# Refining a minibinder against a DUF7480 protein

## The starting design and its footprint

The starting design is an 85-residue minibinder that lays both strands and helices against its target, a DUF7480 domain-containing protein from Enterobacteriaceae. Every structure and outcome here comes from a prediction model, and none from a laboratory measurement.

Target, possibly one domain of the full protein: MVSDSICFRITNPQDYQPAIISINLRGTPPKKQGFIDNPSLSIRSEQLCIPPSFYQFADNGKYIVDFVLTSAGNVDEPRKFVVGVGIDHGQVYNFPLTDKEILRPYGSIEVSE

Starting binder: SKLVERILRKIFKEARKRGYKYVLLPYGVDENNEYIYGRATLEEGLRIFLKYYPELFEDLDEESAYKAIERFLRTKRFFLRKKRQ

Structure prediction before any mutation:
Amino acid sequence: MVSDSICFRITNPQDYQPAIISINLRGTPPKKQGFIDNPSLSIRSEQLCIPPSFYQFADNGKYIVDFVLTSAGNVDEPRKFVVGVGIDHGQVYNFPLTDKEILRPYGSIEVSE
Amino acid sequence: SKLVERILRKIFKEARKRGYKYVLLPYGVDENNEYIYGRATLEEGLRIFLKYYPELFEDLDEESAYKAIERFLRTKRFFLRKKRQ
Repeated sequence: MVSDSICFRITNPQDYQPAIISINLRGTPPKKQGFIDNPSLSIRSEQLCIPPSFYQFADNGKYIVDFVLTSAGNVDEPRKFVVGVGIDHGQVYNFPLTDKEILRPYGSIEVSE
Repeated sequence: SKLVERILRKIFKEARKRGYKYVLLPYGVDENNEYIYGRATLEEGLRIFLKYYPELFEDLDEESAYKAIERFLRTKRFFLRKKRQ
């Protein structure tokens, strides 16, 4: 059980604020994955913190946390993050995600610039 | 699947009618857990979606699939742009 907020560093936050957040146990089928529009969270001191009152991360759990930040001053430039968050004996750690978990395309796309 | 393709083509057709020509696709995650993007045309984005993600939406009826695909595009960053960037 995690009693403190879990926080994510957001560099150069400007006026970006969270517009969508999705927190699911690793391996949750897509049909059961949840998300929250316009969450009651904010970015302060270059951090987006998720308090236990918002979501309770269980000990020995592995979660995938996705969020989208938007800015009125930077229309059409949302910022997106995806984080593997694990808890081991009360300690929070970051774990790497697979290509499928980040939904990275691979193969023959030619991306200019 | 044919259902997923039909829904995507409808969504992308509406986006093209509104002047959008490109999508942003995730190519990786940096050391700060922020997505790194590549740009693709709408047609390229459609092909990539159908090649790599269609199983996420299989076995849904049409209404549920539409909602799931729309949510996926909104939350997983198939953002549409009017110009190449």

The binder's second strand pairs with a target strand, with backbone hydrogen bonds from N33 to target V82 and from Y35 to target K80. Its first strand and second helix gather around target I102, L103 and P105. Its third helix covers target I20 and F35 and forms salt bridges from R74 to target D37 and from K76 to target D66.

Each round applies one or more mutations to the incumbent, the best binder so far, and compares the variant with it.

## The paired strands and their surroundings

Round 1 makes E34K in the second strand, where the glutamate lies against target R79 and F81 and forms a salt bridge with that arginine. By the model, the variant is far less likely to bind, and the starting design stays. No reliable placement emerges for the variant. Charge reversal is a tempting explanation, but there are no dependable new contacts to establish the cause.

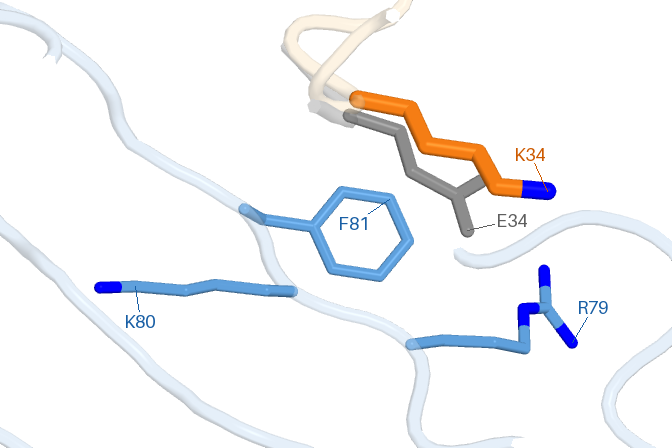
E34K is shown beside target R79, K80 and F81, with the old side chain gray, the new one orange and the target's residues blue. Each close-up shows one of several predicted models, with close polar atoms joined by dashes; the text follows the consensus of the predictions, so the two can differ.

Round 2 tries F79Y in the third strand, whose phenylalanine rests on target P78 and K80. The predicted chance of binding hardly moves, so the mutation is not kept. The tyrosine forms hydrogen bonds to the backbone of target D76 and E77, and binder R81 gains a salt bridge to target E77. Meanwhile T75 loses its bond to target K80, and K76 leaves target L103. The gains and losses may cancel.

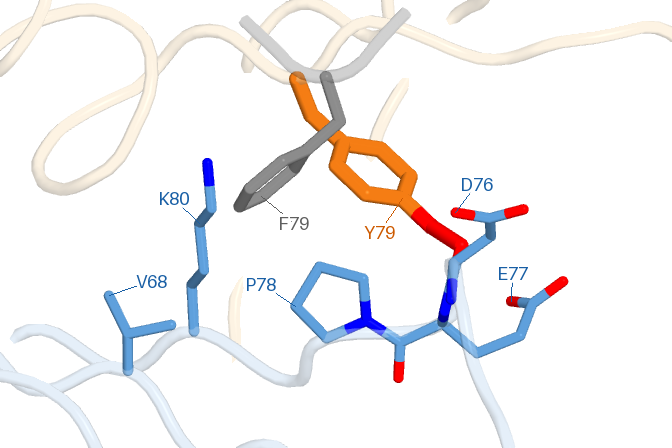
F79Y appears with target V68, D76, E77, P78 and K80.

In round 3, Y53F removes the hydroxyl from a second-helix tyrosine that touches target L103 and hydrogen-bonds to its backbone. The model finds binding about equally likely, and the incumbent stands. The phenylalanine only grazes target L103, and T75 again loses its backbone bond to target K80. The hydroxyl's bond apparently adds little.

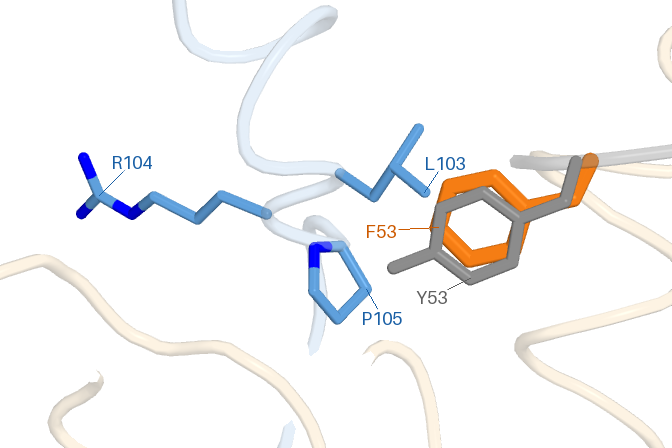
Y53F is drawn next to target L103, R104 and P105.

Round 4 makes R77I in the loop after the third helix, where the arginine has only marginal contact with target K80. This variant is more likely to bind, by the model, and becomes the incumbent. The backbones of I77 and R74 now hydrogen-bond to target K80 in place of T75, and L25 reaches target I109. Removing a positive charge near the target lysine may help the loop settle around it.

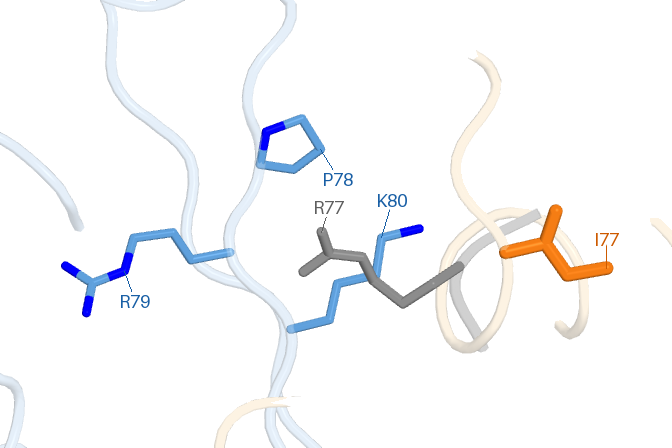
R77I is shown with target P78, R79 and K80.

Round 5 tests R84Q near the binder's C terminus, where the arginine just brushes target E77. Binding is about as likely as before in the model, and R84 stays. The glutamine finds no lasting partner, and Y27 loses its packing against target I109 and V111. The arginine's light touch seems dispensable in this design.

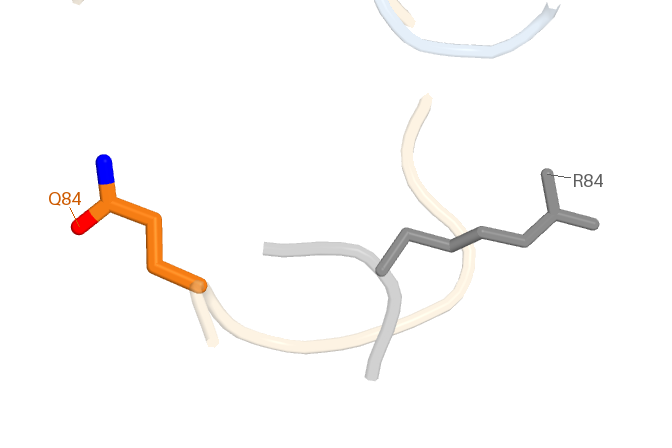
R84Q is shown with the old binder laid onto the new pose and no target residue close enough to draw.

Round 6 introduces P26V in the first strand, replacing a proline that sits against target L103. The model judges the variant less likely to bind, so the proline remains. Valine merely skims target residues I102 through P105, and L25 loses contact with target P105, although Y35 gains a hydrogen bond to target D66. Proline's ring restricts the backbone and may supply a close fit that a branched side chain cannot reproduce.

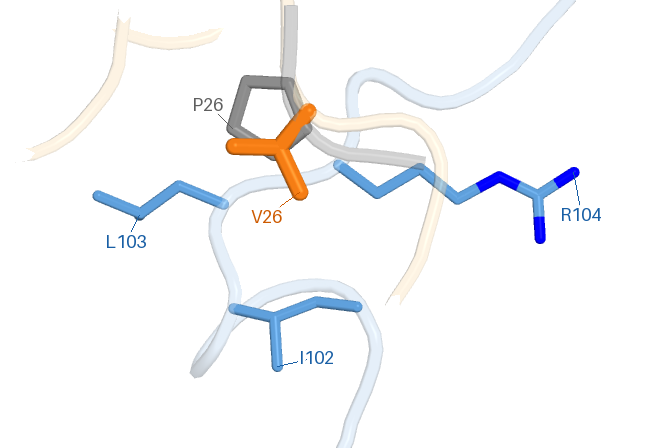
P26V appears beside target I102, L103 and R104.

Round 7 combines N32G+N33G+E34V+Y53L. N32 lightly touches target R9, T11 and F81, while N33 pairs with target V82 and contacts target V83. E34 has its salt bridge to target R79, and Y53 its bond to target L103. Predicted binding becomes far less likely, and the set is discarded.

The binder shifts. G33 now bonds to target N94, V34 lies on target F81 and V83, and Y35 takes over the pairing with target V82. L53 scarcely reaches target L103, and Y27 loses its backbone bond to target R104. Adjacent flexible glycines may let the strand slip out of register, but no single mutation can be blamed.

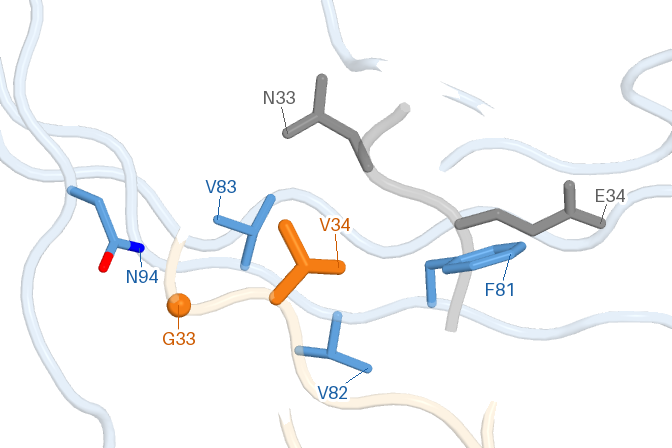
E34V and N33G are shown with target F81, V82, V83 and N94, with the old binder laid onto the new pose.

Round 8 makes E34R, again replacing the glutamate that touches target F81 and forms a salt bridge with target R79. The model rates this variant more likely to bind, and it becomes the incumbent, carrying I77 with it. The arginine lies along both target residues despite the like charge nearby. V29 gains contact with target V82 and Y35 bonds to target D66, while contacts with target I109 and V111 are lost.

Since lysine and arginine give opposite outcomes, charge alone cannot explain position 34. Arginine's flat guanidinium group may fit this surface better, or the benefit may lie in the neighboring adjustments.

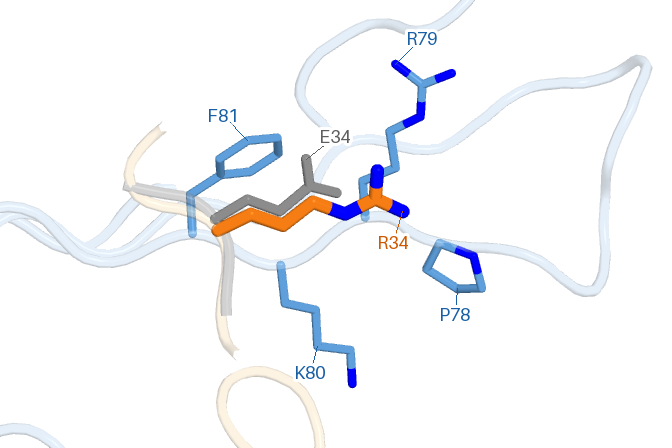
E34R is drawn with target P78, R79, K80 and F81.

Round 9 applies L25S+R34P+Y35Q+K83R. L25 touches target P105, R34 lies on target R79 and F81, and K83 grazes target E113. Y35 pairs with target K80, bonds to target D66 and contacts target F81 and V82. The variant is far less likely to bind, by the model, and is dropped. It has no dependable predicted position on the target. Proline can disrupt a strand and glutamine gives up an aromatic surface, so both are plausible causes, though neither is isolated.

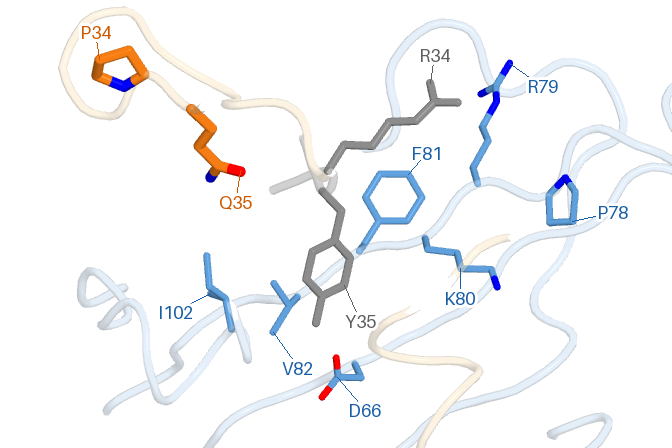
Y35Q and R34P appear near target D66, R79, K80, F81, V82 and I102, with the variant laid onto the earlier design's pose.

## The third helix, the tail and the second strand

Round 10 makes F57I+R71V+R74K+I77H. F57 rests on target P30 and K31, and R71 on target F35. R74 contacts target I20 and D37, and the backbones of R74 and I77 both bond to target K80. The modelled likelihood of binding falls sharply, leaving the incumbent in place.

In the shifted pose, V71 still touches target F35 and K74 keeps the salt bridge to target D37. However, I57 has no stable contact, H77 hardly reaches target K80, and T75 leaves target I20 and V68. Keeping the salt bridge apparently cannot offset these scattered losses.

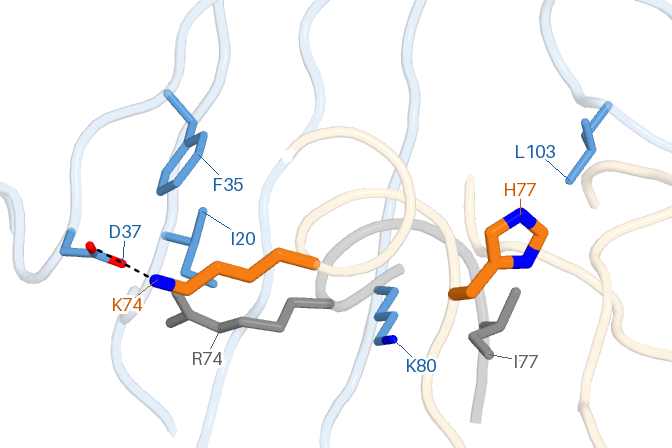
R74K and I77H are shown with target I20, F35, D37, K80 and L103.

Round 11 tries K82R at a tail position with no persistent target contact. The model sees essentially no change in the chance of binding, and K82 is retained. The arginine also finds no partner, as might be expected of a conservative exchange away from the interface.

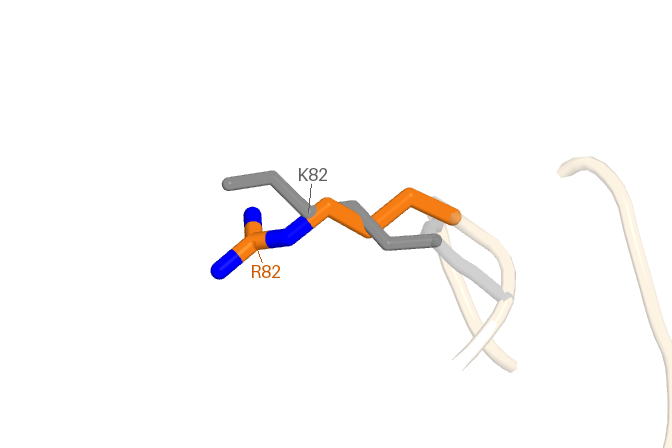
K82R is shown with no target residue near enough to draw.

Round 12 tests Y35R by itself, replacing the tyrosine that lies across target K80, F81 and V82 and bonds to target D66. Binding is far less likely according to the model, so the tyrosine stays. The arginine touches target V82 and I102, but the binder moves and the backbone pairing with target K80 disappears. V29 also leaves target V82, and R74 leaves target I20. The aromatic ring probably helps seat the whole strand.

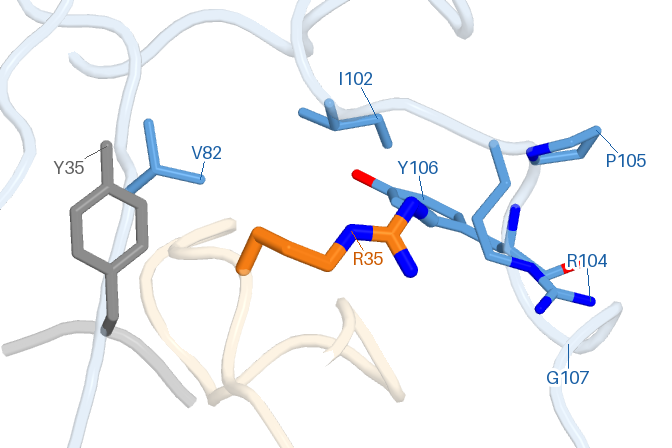
Y35R appears with target V82, I102, R104, P105 and Y106, with the old binder laid onto the new pose.

Round 13 combines R34E+T41L+A65D+F72Y. R34 lies against target R79 and F81, F72 touches target L103, and neither T41 nor A65 has a regular partner. By the model, the combination is more likely to bind, and the whole set passes into the new incumbent.

E34 restores the salt bridge to target R79, and L41 reaches target E113. In the third helix, D65 forms a salt bridge with target K31, while Y72 lies on target P30 and Q33. Y35 trades its bond to target D66 for packing and a hydrogen bond with target I102. A wider footprint with complementary charges may explain the gain, but the credit belongs to the set.

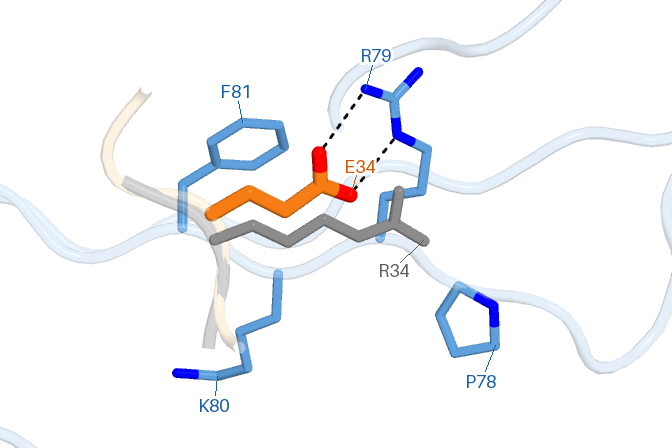
R34E is drawn beside target P78, R79, K80 and F81.

## Around the target's C-terminal stretch and short helices

Round 14 makes Y27W in the first strand. The tyrosine's backbone bonds to target R104, and the residue also hydrogen-bonds to the backbone of target I109. The variant comes out less likely to bind in the model and is set aside. Tryptophan keeps the bond to target R104 and touches target S108, but target I109 loses both the hydrogen bond and its contact with binder I48. The larger ring, which lacks a hydroxyl, may hold this target loop less well.

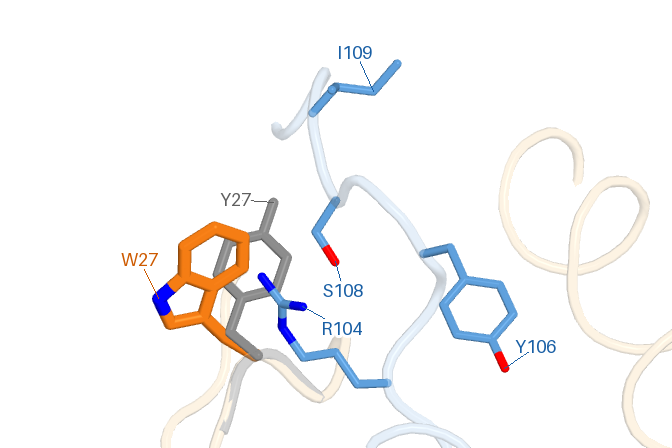
Y27W is shown with target R104, Y106, S108 and I109.

Round 15 applies Y53F to the present incumbent, in which the tyrosine touches target L103 and P105 and bonds to the leucine's backbone. The model makes binding neither clearly more nor less likely, so Y53 remains. Phenylalanine keeps contact with target L103, R39 gains a salt bridge to target E113, and R84 leaves target E77. The hydroxyl thus seems optional in both backgrounds.

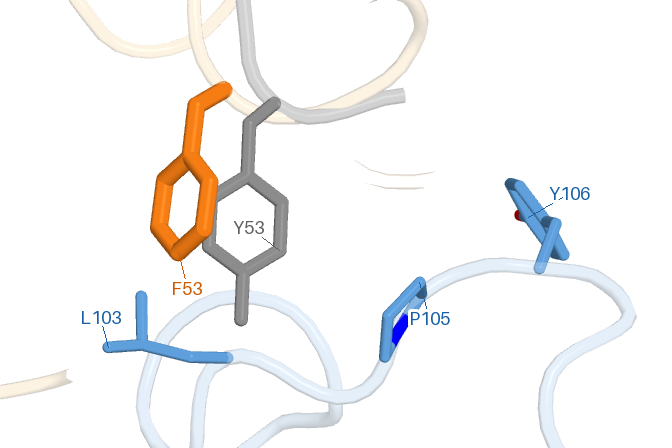
Y53F appears beside target L103, P105 and Y106.

Round 16 introduces N33H+Y37E+L41R+K76W. N33 pairs with target V82, Y37 rests on target K80, and L41 touches target E113. K76 contacts target L103 and forms a salt bridge with target D66. The predicted chance of binding drops steeply, and the incumbent holds. The model cannot place this variant with any certainty. Tryptophan cannot form the salt bridge and may crowd the site, but the strand mutations could matter as much.

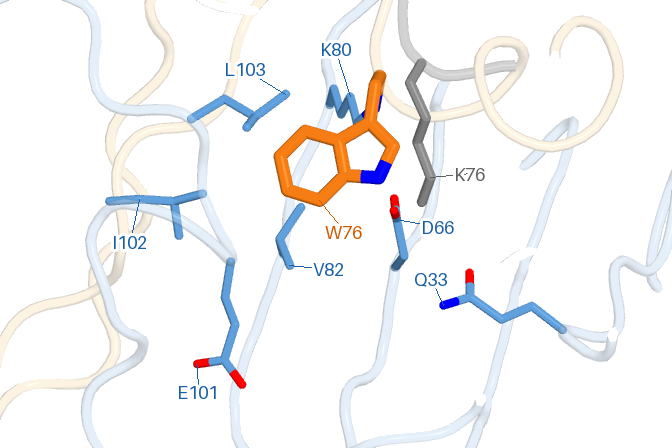
K76W is drawn among target Q33, D66, K80, V82, I102 and L103.

Round 17 tests F57V in the loop after the second helix, where the phenylalanine leans on target P30. The model finds the variant less likely to bind, and F57 is kept. Valine makes no sustained contact, and D59 loses its backbone bond to target K31, although L56 gains contact with target L103. The shorter side chain probably lacks the reach to hold this loop against the target.

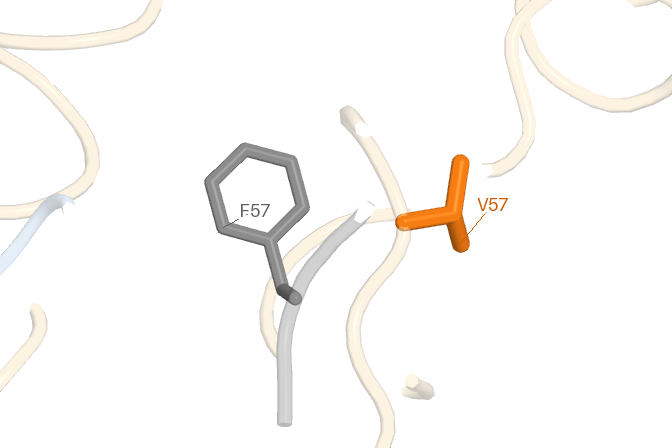
F57V is shown with the old binder laid onto the new pose and no target residue within drawing distance.

Round 18 makes N33G+D65V+Y72F+K76H. N33 pairs with target V82 and touches target V83, and Y72 lies on target P30 and Q33. D65 and K76 form salt bridges with target K31 and D66, respectively. This variant is far less likely to bind, by the model, and is not carried forward. G33 preserves the backbone pairing, and F72 and H76 both touch target L103, but the salt bridges and the contact with target V83 are gone. The lost charge pairs are a plausible cause, though their effect cannot be separated from the rest.

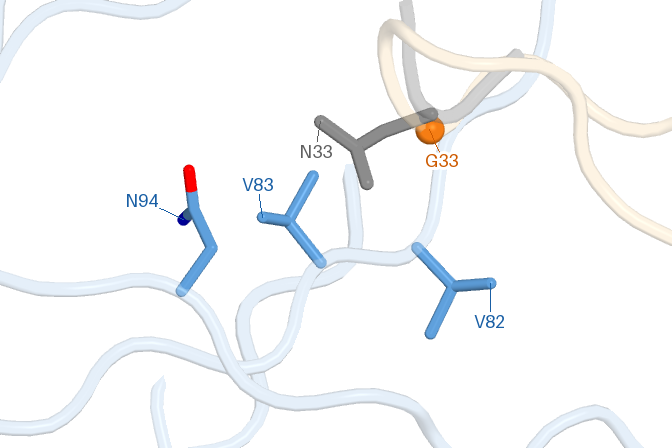
N33G appears with target V82, V83 and N94.

## What the target wants from a binder

The best design is the incumbent from round 13, which differs from the start by T41L+A65D+F72Y+R77I. By the model, it is far more likely to bind than the starting design, and its interface is predicted with confidence.

Final binder: SKLVERILRKIFKEARKRGYKYVLLPYGVDENNEYIYGRALLEEGLRIFLKYYPELFEDLDEESDYKAIERYLRTKIFFLRKKRQ

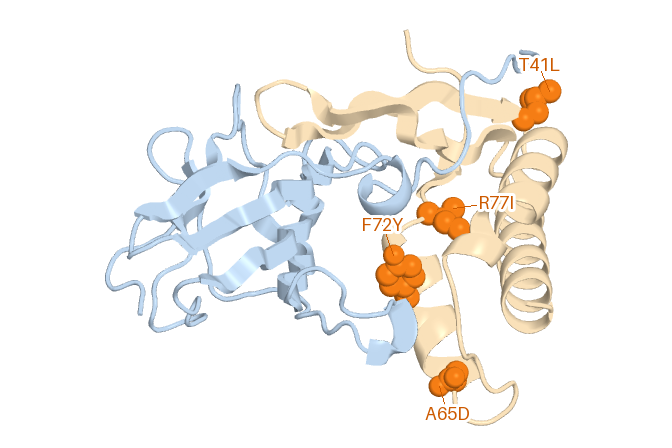
The whole final complex shows the target in pale blue and the binder in pale orange, with side chains that differ from the start as orange spheres.

The predictions favor a binder strand paired in register with target K80 through V82, with asparagine at binder position 33 and tyrosine at 35. Position 34 accepts glutamate or arginine. Lysine at 34 and arginine at 35 are strongly disfavored, as are the tested combinations that put glycine or proline into this strand.

Along the target's C-terminal stretch, the model prefers proline to valine at binder position 26 and tyrosine to tryptophan at 27, while tyrosine and phenylalanine both serve at 53. Near target P30 and K31, it favors the reach of phenylalanine at binder position 57. Binder D65 and Y72 also meet this patch, although their support, like that of L41, comes only from combined mutations.

Near target K80, the predictions favor isoleucine over arginine at binder position 77. Lysine at 76 appears worth keeping opposite target D66, though it too is changed only alongside other residues. Conservative changes at binder positions 79 and 82, or glutamine at 84, offer little predicted benefit.